# A nanobody against the C-terminal domain of a bacterial transcriptional regulator

Target, the C-terminal domain of a bacterial transcriptional regulatory protein: MNYSVDYQPEPEISINDLIICPCYRSVYLSDQHVSLTTKEFDLLYFLARHPGWALTKEQIYEAVWGEDSFGSCHTVENTIYRLRKKIEKNASSPEFIHTLIGYGYKFVAA

Starting nanobody, numbered sequentially along its chain: QVQLQESGGGLVQPGGSLRLSCAASGSTSNIAVMGWYRQVPGKERELVATILRSGSPLFADSARGRFTISRGNAKNTVYLQMNNLKPEDTAVYYCWSMERTGFSYDTWGQGTQVTVSS

The predicted pose of the binder on its target:
Amino acid sequence: MNYSVDYQPEPEISINDLIICPCYRSVYLSDQHVSLTTKEFDLLYFLARHPGWALTKEQIYEAVWGEDSFGSCHTVENTIYRLRKKIEKNASSPEFIHTLIGYGYKFVAA
Amino acid sequence: QVQLQESGGGLVQPGGSLRLSCAASGSTSNIAVMGWYRQVPGKERELVATILRSGSPLFADSARGRFTISRGNAKNTVYLQMNNLKPEDTAVYYCWSMERTGFSYDTWGQGTQVTVSS
């Protein structure tokens, strides 16, 4: 059985002028490279793989940082803040990452 | 390297139930989520449900209320219980995983056919 035949790079995710390239761990906004930290990329990609899905801060923390206990919802909030500064035209009225007050975040549906 | 093996597909009448299983093997310690996509011929794969290592589940709106996702005792096996199946649920169902560390790489199973017809 030859499983290597199905080994394909994951396709990029393209929403408006944002392009997320998982195989190169790179992000472009309006054709310009956006420099993200490892956790900023991981958070963005996790959100973008669940477009339109409501995710709690706890779910995001576990997916991106793991079950180990010293991180908090503040870690998620701080990372979202930094990420929005890099990919949102107006972080107070975001296009891509929406806040769900009291719950968490949602990435724009395609 | 992670390998995923699905099972449990088949032919069922409308209103029936099926349970899909997915067993992960290999380097599973860095898996952040596992889940299920489905694909109708001629269309793109559609995410149906995901589950975190803790057992916290997430669902597409189309699956909410009818499908349940869970982990087995070994935590490297994931189940999708599909109830009240409809003809529009007919698809190839793929198990899927996403790693936390190194984060650009997804793993896919080979798929299992689910057919809902009278």
């Amino acid at each position: 059985m030859n499983y290597s035949v199905d080994y394909q790079p994951e396709p990029e995710i393209s929403i408006n002028d944002l392009i997320i390239c998982p195989c190169y761990r790179s992000v472009y906004l309006s054709d310009q490279h956006v420099s993200l930290t490892t956790k900023e990329f991981d958070l963005l990609y996790f959100l973008a793989r669940h477009p339109g899905w409501a995710l709690t801060k706890e779910q995001i923390y576990e997916a991106v940082w793991g079950e180990d206990s010293f991180g908090s919802c503040h870690t998620v909030e701080n990372t979202i803040y930094r990420l929005r500064k890099k990919i949102e035209k107006n972080a107070s009225s975001p296009e891509f990452i929406h806040t769900l007050i009291g719950y968490g975040y949602k990435f724009v549906a395609a | 390297q992670v390998q995923l093996q699905e099972s449990g597909g088949g032919l069922v009448q409308p209103g029936g139930s099926l349970r899909l299983s997915c067993a992960a093997s290999g380097s599973t310690s860095n898996i952040a989520v596992m889940g299920w996509y489905r694909q109708v011929p001629g269309k793109e794969r559609e995410l149906v449900a995901t589950i975190l290592r803790s057992g916290s589940p997430l669902f597409a709106d189309s699956a909410r209320g009818r499908f349940t996702i869970s982990r087995g005792n070994a935590k490297n096996t994931v189940y999708l219980q599909m109830n009240n199946l409809k003809p529009e649920d007919t698809a190839v169902y793929y198990c899927w995983s996403m790693e936390r560390t190194g984060f650009s790489y997804d793993t896919w199973g080979q798929g299992t056919q689910v057919t809902v017809s009278s």

Every structure and effect described here came from a prediction model's view of the interface, not from measurement.

## The CDR2 and CDR3 loops

Trial 1 made the substitution R53K in CDR2 of the starting nanobody, which served as the first reference. R53 used its backbone to hydrogen-bond to the target's E62. Predicted binding was essentially unchanged, and the reference was retained. Lysine kept the bond and also lay against target E67. A backbone interaction can survive a change of side chain, which probably explains the tolerance.

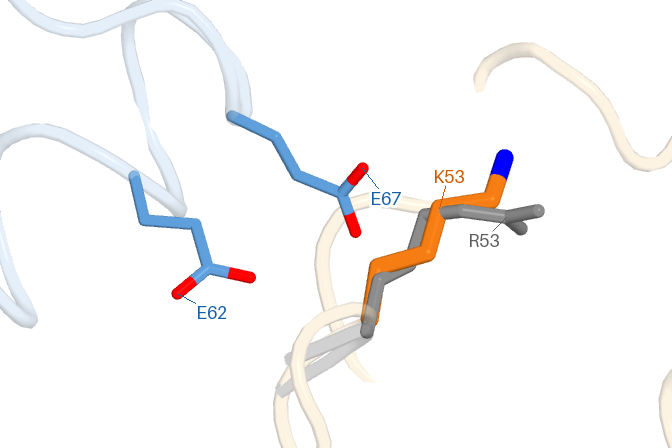
R53K near target E62 and E67, with the old side chain in gray, the new one in orange and target residues in blue. Dashes in these pictures mark polar contacts in a single prediction; the description keeps to bonds found in a majority of the models.

In trial 2, G102N added a side chain to a CDR3 position that only grazed the target's R25. The substitution was predicted to improve binding, and the variant became the reference. Asparagine made no more than the same faint contact, so the contacts did not explain the gain. Replacing a flexible glycine may have steadied the loop.

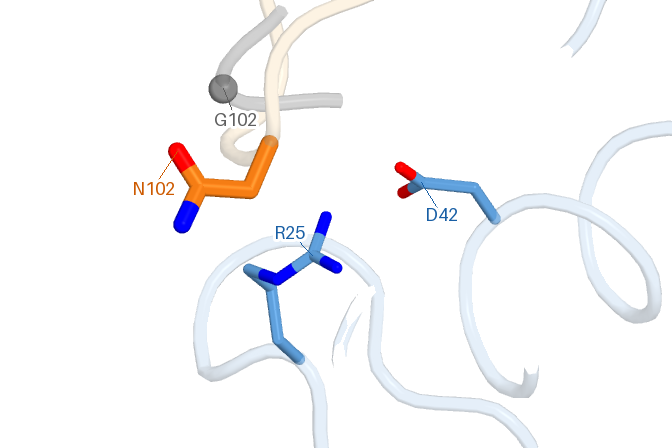
G102N with target R25 and D42.

Trial 3 combined R53K/F103L/S104A. In the reference, R53 now formed a salt bridge with target E67 besides its backbone bond, while F103 brushed target R25 and S104 brushed target E10 and P22. The variant was about as likely to bind, by the model, and was not kept. L103 packed against the target's D42 and Y45, and A104 met P22 and formed a backbone hydrogen bond with E10. These gains may have been offset by loss of the salt bridge and of packing between nanobody T50 and target H50.

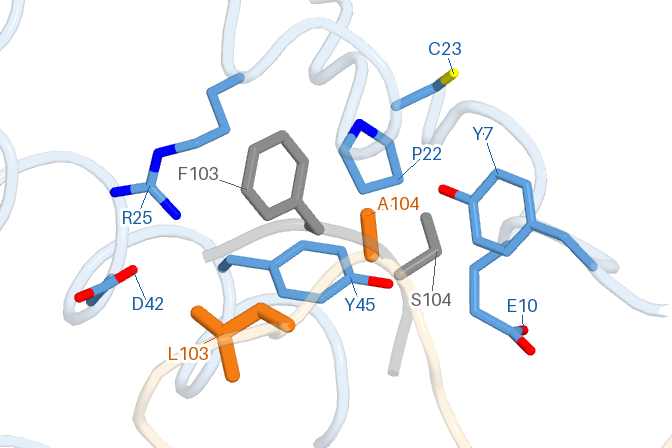
F103L and S104A among target E10, P22, R25, D42 and Y45.

## Around target residues Q59 to G66

Trial 4 introduced V33Q/L52E/R53S. V33, in CDR1, lightly touched target F46 and A63; L52 rested on Q59 and E62 of a target helix; and R53 engaged target E62 and E67. This variant was expected to be a far weaker binder and was discarded. The model could not place it reliably. Putting a glutamate beside the target's E62 while removing a positive charge could have caused repulsion, but the three effects could not be separated.

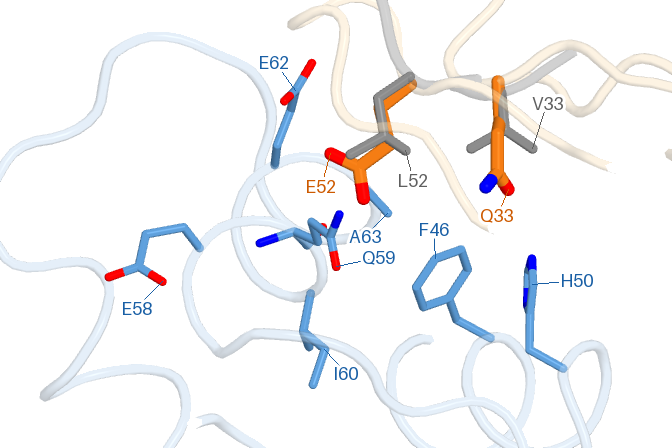
V33Q and L52E near target F46, Q59, E62 and A63, with the variant laid onto the earlier design's pose.

Trial 5 tested L58I in CDR2, where leucine packed against the target's W53, L55 and Q59. The change was predicted to impair binding and was dropped. Isoleucine reached the same residues, and nanobody F103 even gained a contact with target V64. The loss was therefore not evident from the contacts, although a side chain that branches next to the backbone may have fitted this patch less well.

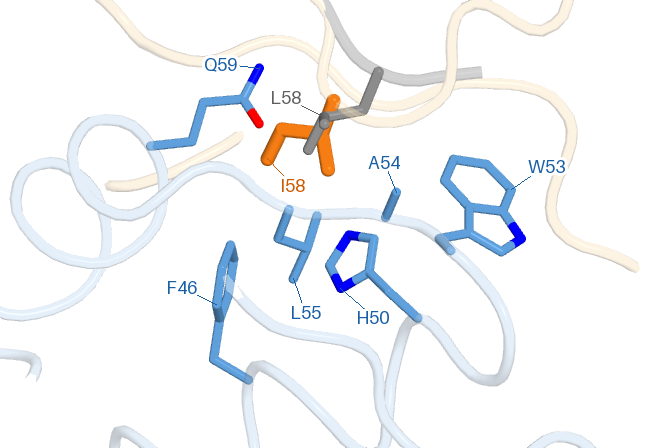
L58I against target W53, L55 and Q59.

Trial 6 reversed a charge in CDR3 with R100D. The arginine hydrogen-bonded to the backbone of target A63 and lay along V64, W65 and G66. By the model, the variant was much less likely to bind, so the reference stood. Aspartate found no stable partner. It was probably too short to cover that stretch, could not donate the hydrogen bond, and brought negative charge toward a region containing the target's E62 and E67.

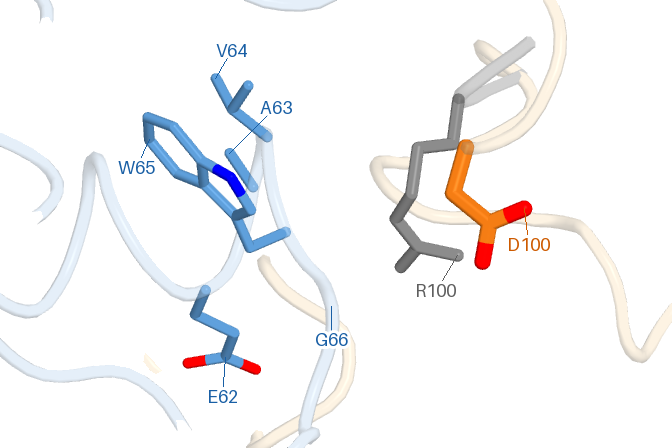
R100D beside target A63, V64, W65 and G66.

## Beside the target's W53

Trial 7 made F59I at a CDR2 position that only skimmed the target's W53. The variant was expected to be a stronger binder and replaced the reference, which now carried G102N/F59I. Isoleucine remained just as peripheral, but nanobody F103, over in CDR3, gained packing against target Y45 and V64. The benefit may thus have been indirect, through a small adjustment in how the nanobody sat.

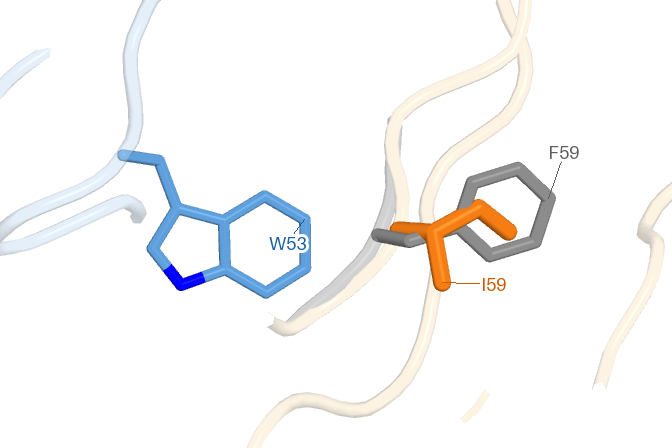
F59I next to target W53.

Trial 8 returned to the leucine lying on target W53, L55 and Q59, this time with L58M. Binding was predicted to stay about level, and leucine was retained. Methionine preserved all three contacts, although nanobody F103 lost touch with target Y45. Together with trial 5, this suggested that the patch accepted a flexible hydrophobic chain more readily than a beta-branched one.

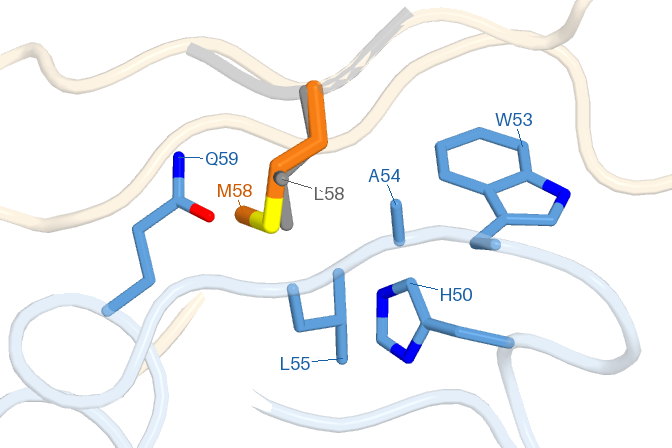
L58M against target W53, L55 and Q59.

Trial 9 combined I59A/F103S/Y105F. I59 barely reached target W53, F103 was nestled among target D42, Y45, F46 and V64, and Y105 lay on target Y7 and P9. The set was predicted to impair binding and was rejected. A59 stayed marginal, S103 merely brushed target R25, and F105 had no lasting contact. Nanobody S104 also lost its hold on target P22, and new contacts from A32, M98 and N102 apparently did not compensate. Removing the large hydrophobic group at 103 was a plausible cause, though it was not tested alone.

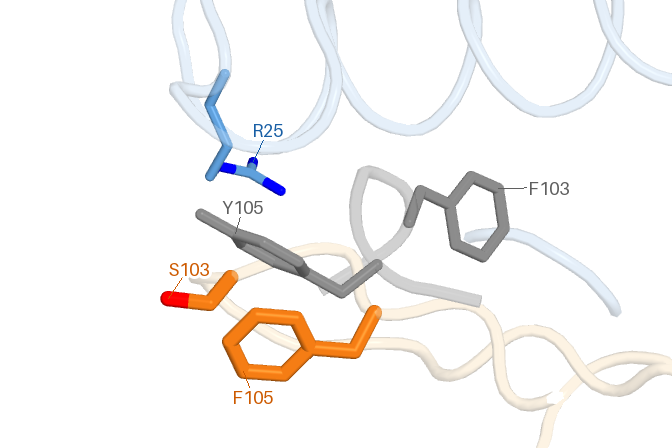
F103S and Y105F with target R25, with the old binder laid onto the new pose.

## Loop side chains facing the target's helices

Trial 10 changed a single residue with L52R. The leucine packed against Q59, E62 and A63 on the target helix. The model rated the variant far less likely to bind, and it was set aside. No dependable pose emerged. Although arginine might in principle pair with target E62, the result suggested that this site needed compact nonpolar packing more than a complementary charge.

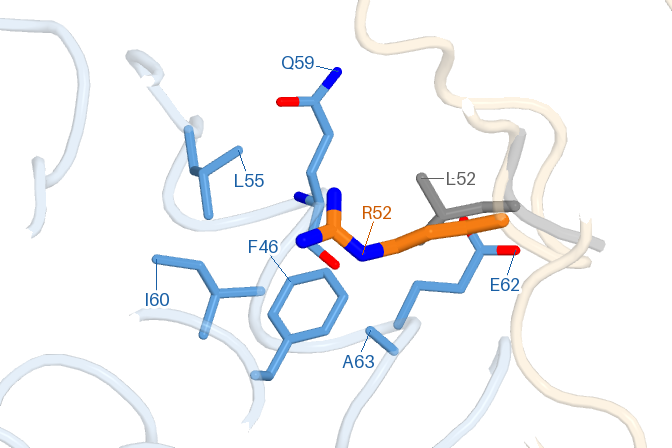
L52R near target Q59, E62 and A63, with the variant laid onto the earlier design's pose.

Trial 11 placed isoleucine at three positions, L58I/F103I/Y105I. The original residues covered the target's W53 patch, its surface around Y45 and F46, and its Y7 and P9, respectively. A much weaker binder was expected, and the reference did not change. I58 kept its partners, but I103 retained only target D42 and I105 just grazed target Q8. L58I had already been unfavorable alone, and the reduced CDR3 packing probably added to that cost.

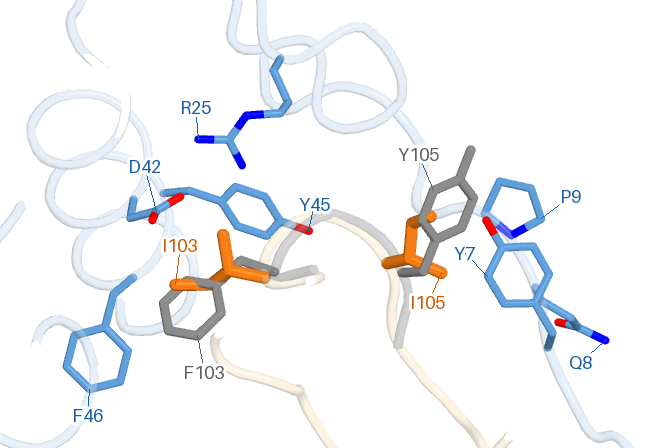
F103I and Y105I with target Y7, Q8, P9, D42, Y45 and F46.

Trial 12 made I59L/F103L/D106R. I59 sat at the margin of target W53, and F103 contacted target D42, Y45, F46 and V64. D106 formed a salt bridge with target R49 while lying close to the like-charged E10. The combination was predicted to impair binding severely and was not carried forward.

L59 remained peripheral and L103 touched only target D42. R106 paired with target E10 but put positive charge beside R49, which lost its contacts with nanobody Y37 and W96. Since F103L had appeared in trial 3 without net harm, disruption around R49 was the likelier explanation.

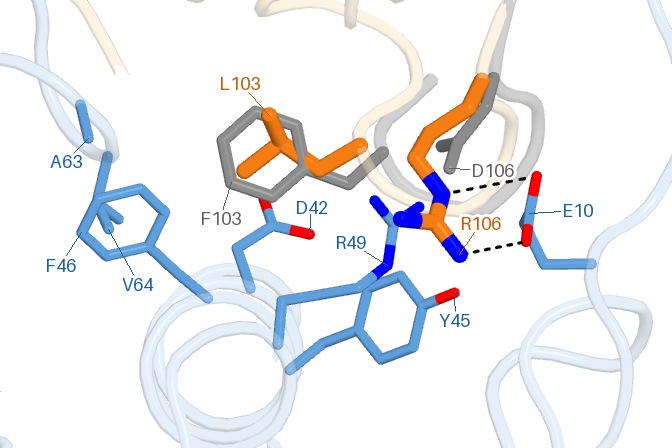
F103L and D106R among target E10, D42, Y45, F46, R49 and V64.

Trial 13 repeated R53K on the current reference, in which R53 bonded to target E62 through its backbone and rested against E67. Once again the model predicted no appreciable change in binding, and arginine stayed. Lysine reproduced both interactions, while nanobody F103 traded target Y45 for A63. Either long, basic side chain seemed adequate here.

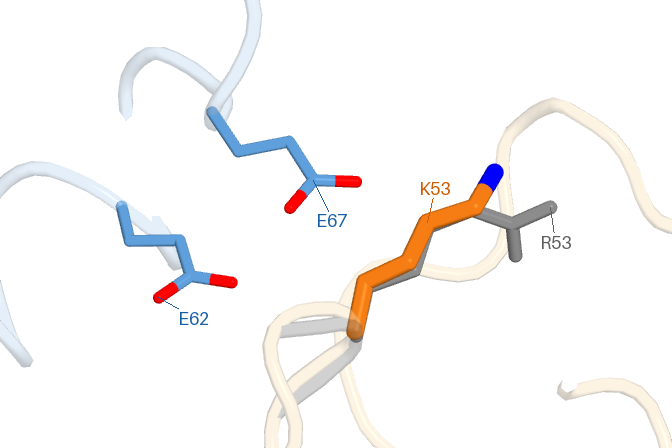
R53K with target E62 and E67.

Trial 14 introduced three acidic residues through S54D/L58E/S104D. S54 hydrogen-bonded to target E62 through both backbone and side chain, L58 covered the target's W53 patch, and S104 packed against target P22 and bonded to its backbone. The variant was expected to be a far weaker binder and was abandoned. Its position on the target was uncertain. An aspartate facing E62 and a charge on a hydrophobic patch were both likely liabilities, but neither was isolated.

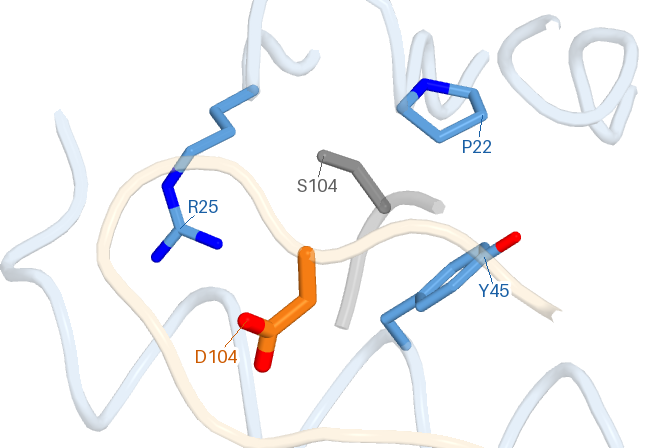
S104D near target P22, R25 and Y45, with the variant laid onto the earlier design's pose.

## The CDR3 loop and CDR2 position 52

Trial 15 examined Y105L, removing the ring that lay on the target's Y7 and P9. The likelihood of binding hardly moved in the model, and the substitution was not adopted. Leucine made no persistent contact, so the tyrosine's packing appeared dispensable. This also made position 105 a less likely source of the losses in trials 9 and 11.

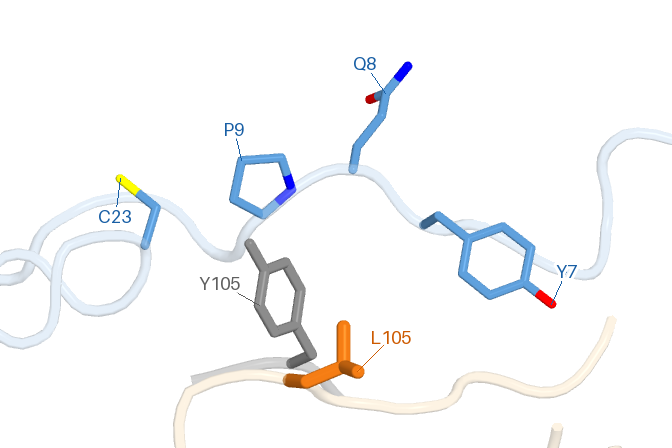
Y105L near target Y7, Q8 and P9.

Trial 16 combined L52P/F103Y/D106R. L52 lay on target Q59, E62 and A63, F103 on target D42, Y45, F46 and V64, and D106 paired with target R49. These substitutions were predicted to impair binding greatly, leaving the reference in place. The model settled on no convincing arrangement. Proline could have distorted CDR2 and arginine could have repelled R49, so little could be concluded about tyrosine at 103.

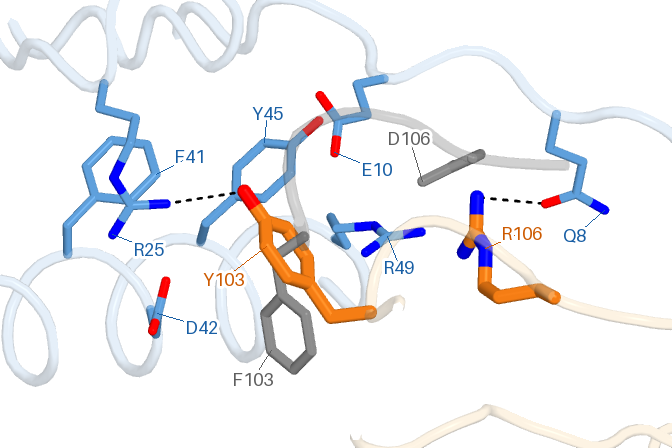
F103Y and D106R with target E10, D42, Y45 and R49.

In trial 17, S104Q lengthened the residue that touched target P22 and hydrogen-bonded to its backbone. The variant was expected to bind about as well as the reference and was not kept. Glutamine gave up the hydrogen bond but packed against both P22 and R25 of the target, apparently an even exchange.

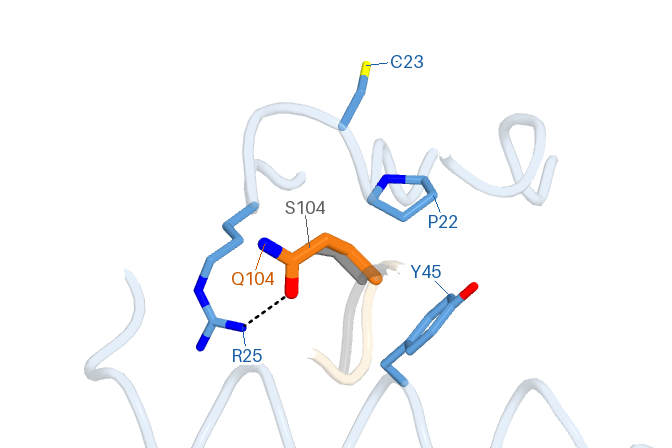
S104Q beside target P22 and R25.

Trial 18 made T101D/F103L/D106E in CDR3. T101 had no consistent partner, F103 contacted target D42, Y45, F46 and V64, and D106 bridged to target R49. The three together were predicted to improve binding, and this variant became the reference.

D101 formed a salt bridge with target K39. L103 packed against target D42, F46 and V64 and made a backbone hydrogen bond to D42. The longer E106 kept the bridge to R49 and added a hydrogen bond to target Y45, though it remained near E10. Elsewhere, nanobody K75 paired with target E67, and V33 and M98 gained packing, while W96 lost target R49 and R100 lost A63 and V64. Better pairing of charges probably helped, but no one substitution could be credited.

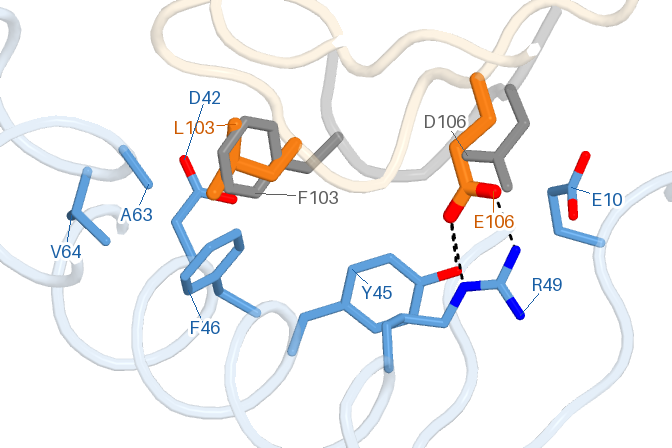
F103L and D106E among target E10, D42, Y45, F46, R49 and V64.

Trial 19 tested L52Q, placing an uncharged polar group where leucine met target Q59, E62 and A63. By the model, binding became far less likely, and leucine was retained. The variant could not be positioned with confidence. As neutral glutamine had fared as poorly as arginine, the loss of leucine's nonpolar fit was a better explanation than charge alone.

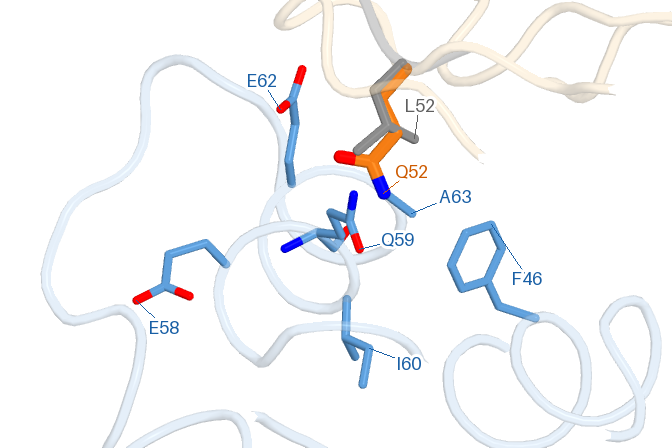
L52Q near target Q59, E62 and A63, with the variant laid onto the earlier design's pose.

## The resulting complex

The best design was the variant from trial 18, carrying F59I/T101D/G102N/F103L/D106E. It was expected to be a much stronger binder than the starting nanobody, and its interface was modelled with confidence. In this complex, N102 hydrogen-bonded to the target's R25 and D42, contacts it had lacked when first introduced.

Final nanobody: QVQLQESGGGLVQPGGSLRLSCAASGSTSNIAVMGWYRQVPGKERELVATILRSGSPLIADSARGRFTISRGNAKNTVYLQMNNLKPEDTAVYYCWSMERDNLSYETWGQGTQVTVSS

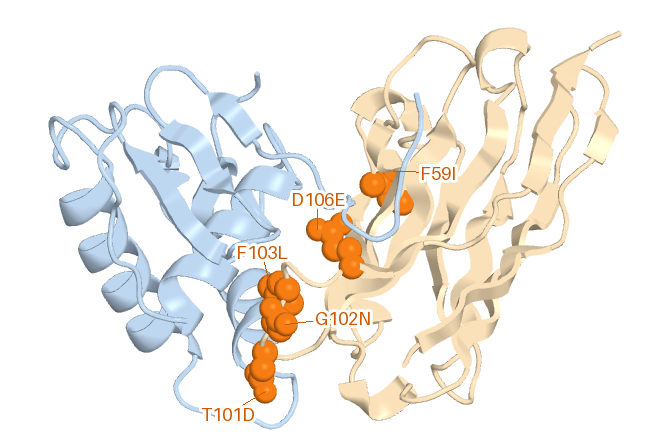
The whole final complex, with the target in pale blue, the nanobody in pale orange and the side chains that differ from the start as orange spheres.

## What the target wants from a binder

The predictions favored nonpolar packing from CDR2. Nanobody position 52, against target Q59, E62 and A63, was best left as leucine, since every variant that replaced it lost a reliable pose. Position 58, on target W53, L55 and Q59, accepted leucine or methionine but disfavored isoleucine. In CDR3, the favored designs had phenylalanine or leucine at 103 against target F46 and V64, although that position was never varied alone.

Around this packing, the predictions favored charges matched to their neighbors: an acidic residue at 106 for target R49, aspartate at 101 for target K39 as part of a combined change, and arginine or lysine at 53 near target E67. Asparagine was preferred to glycine at 102 and isoleucine to phenylalanine at 59, despite little direct contact at the time. Positions 104 and 105 tolerated glutamine and leucine, respectively.

The clearest choices to avoid, by the model, were polar or charged residues at 52 and aspartate at 100. Arginine at 106 and added acidic residues in CDR2 were also suspect, because they appeared only in combinations predicted to bind far more weakly.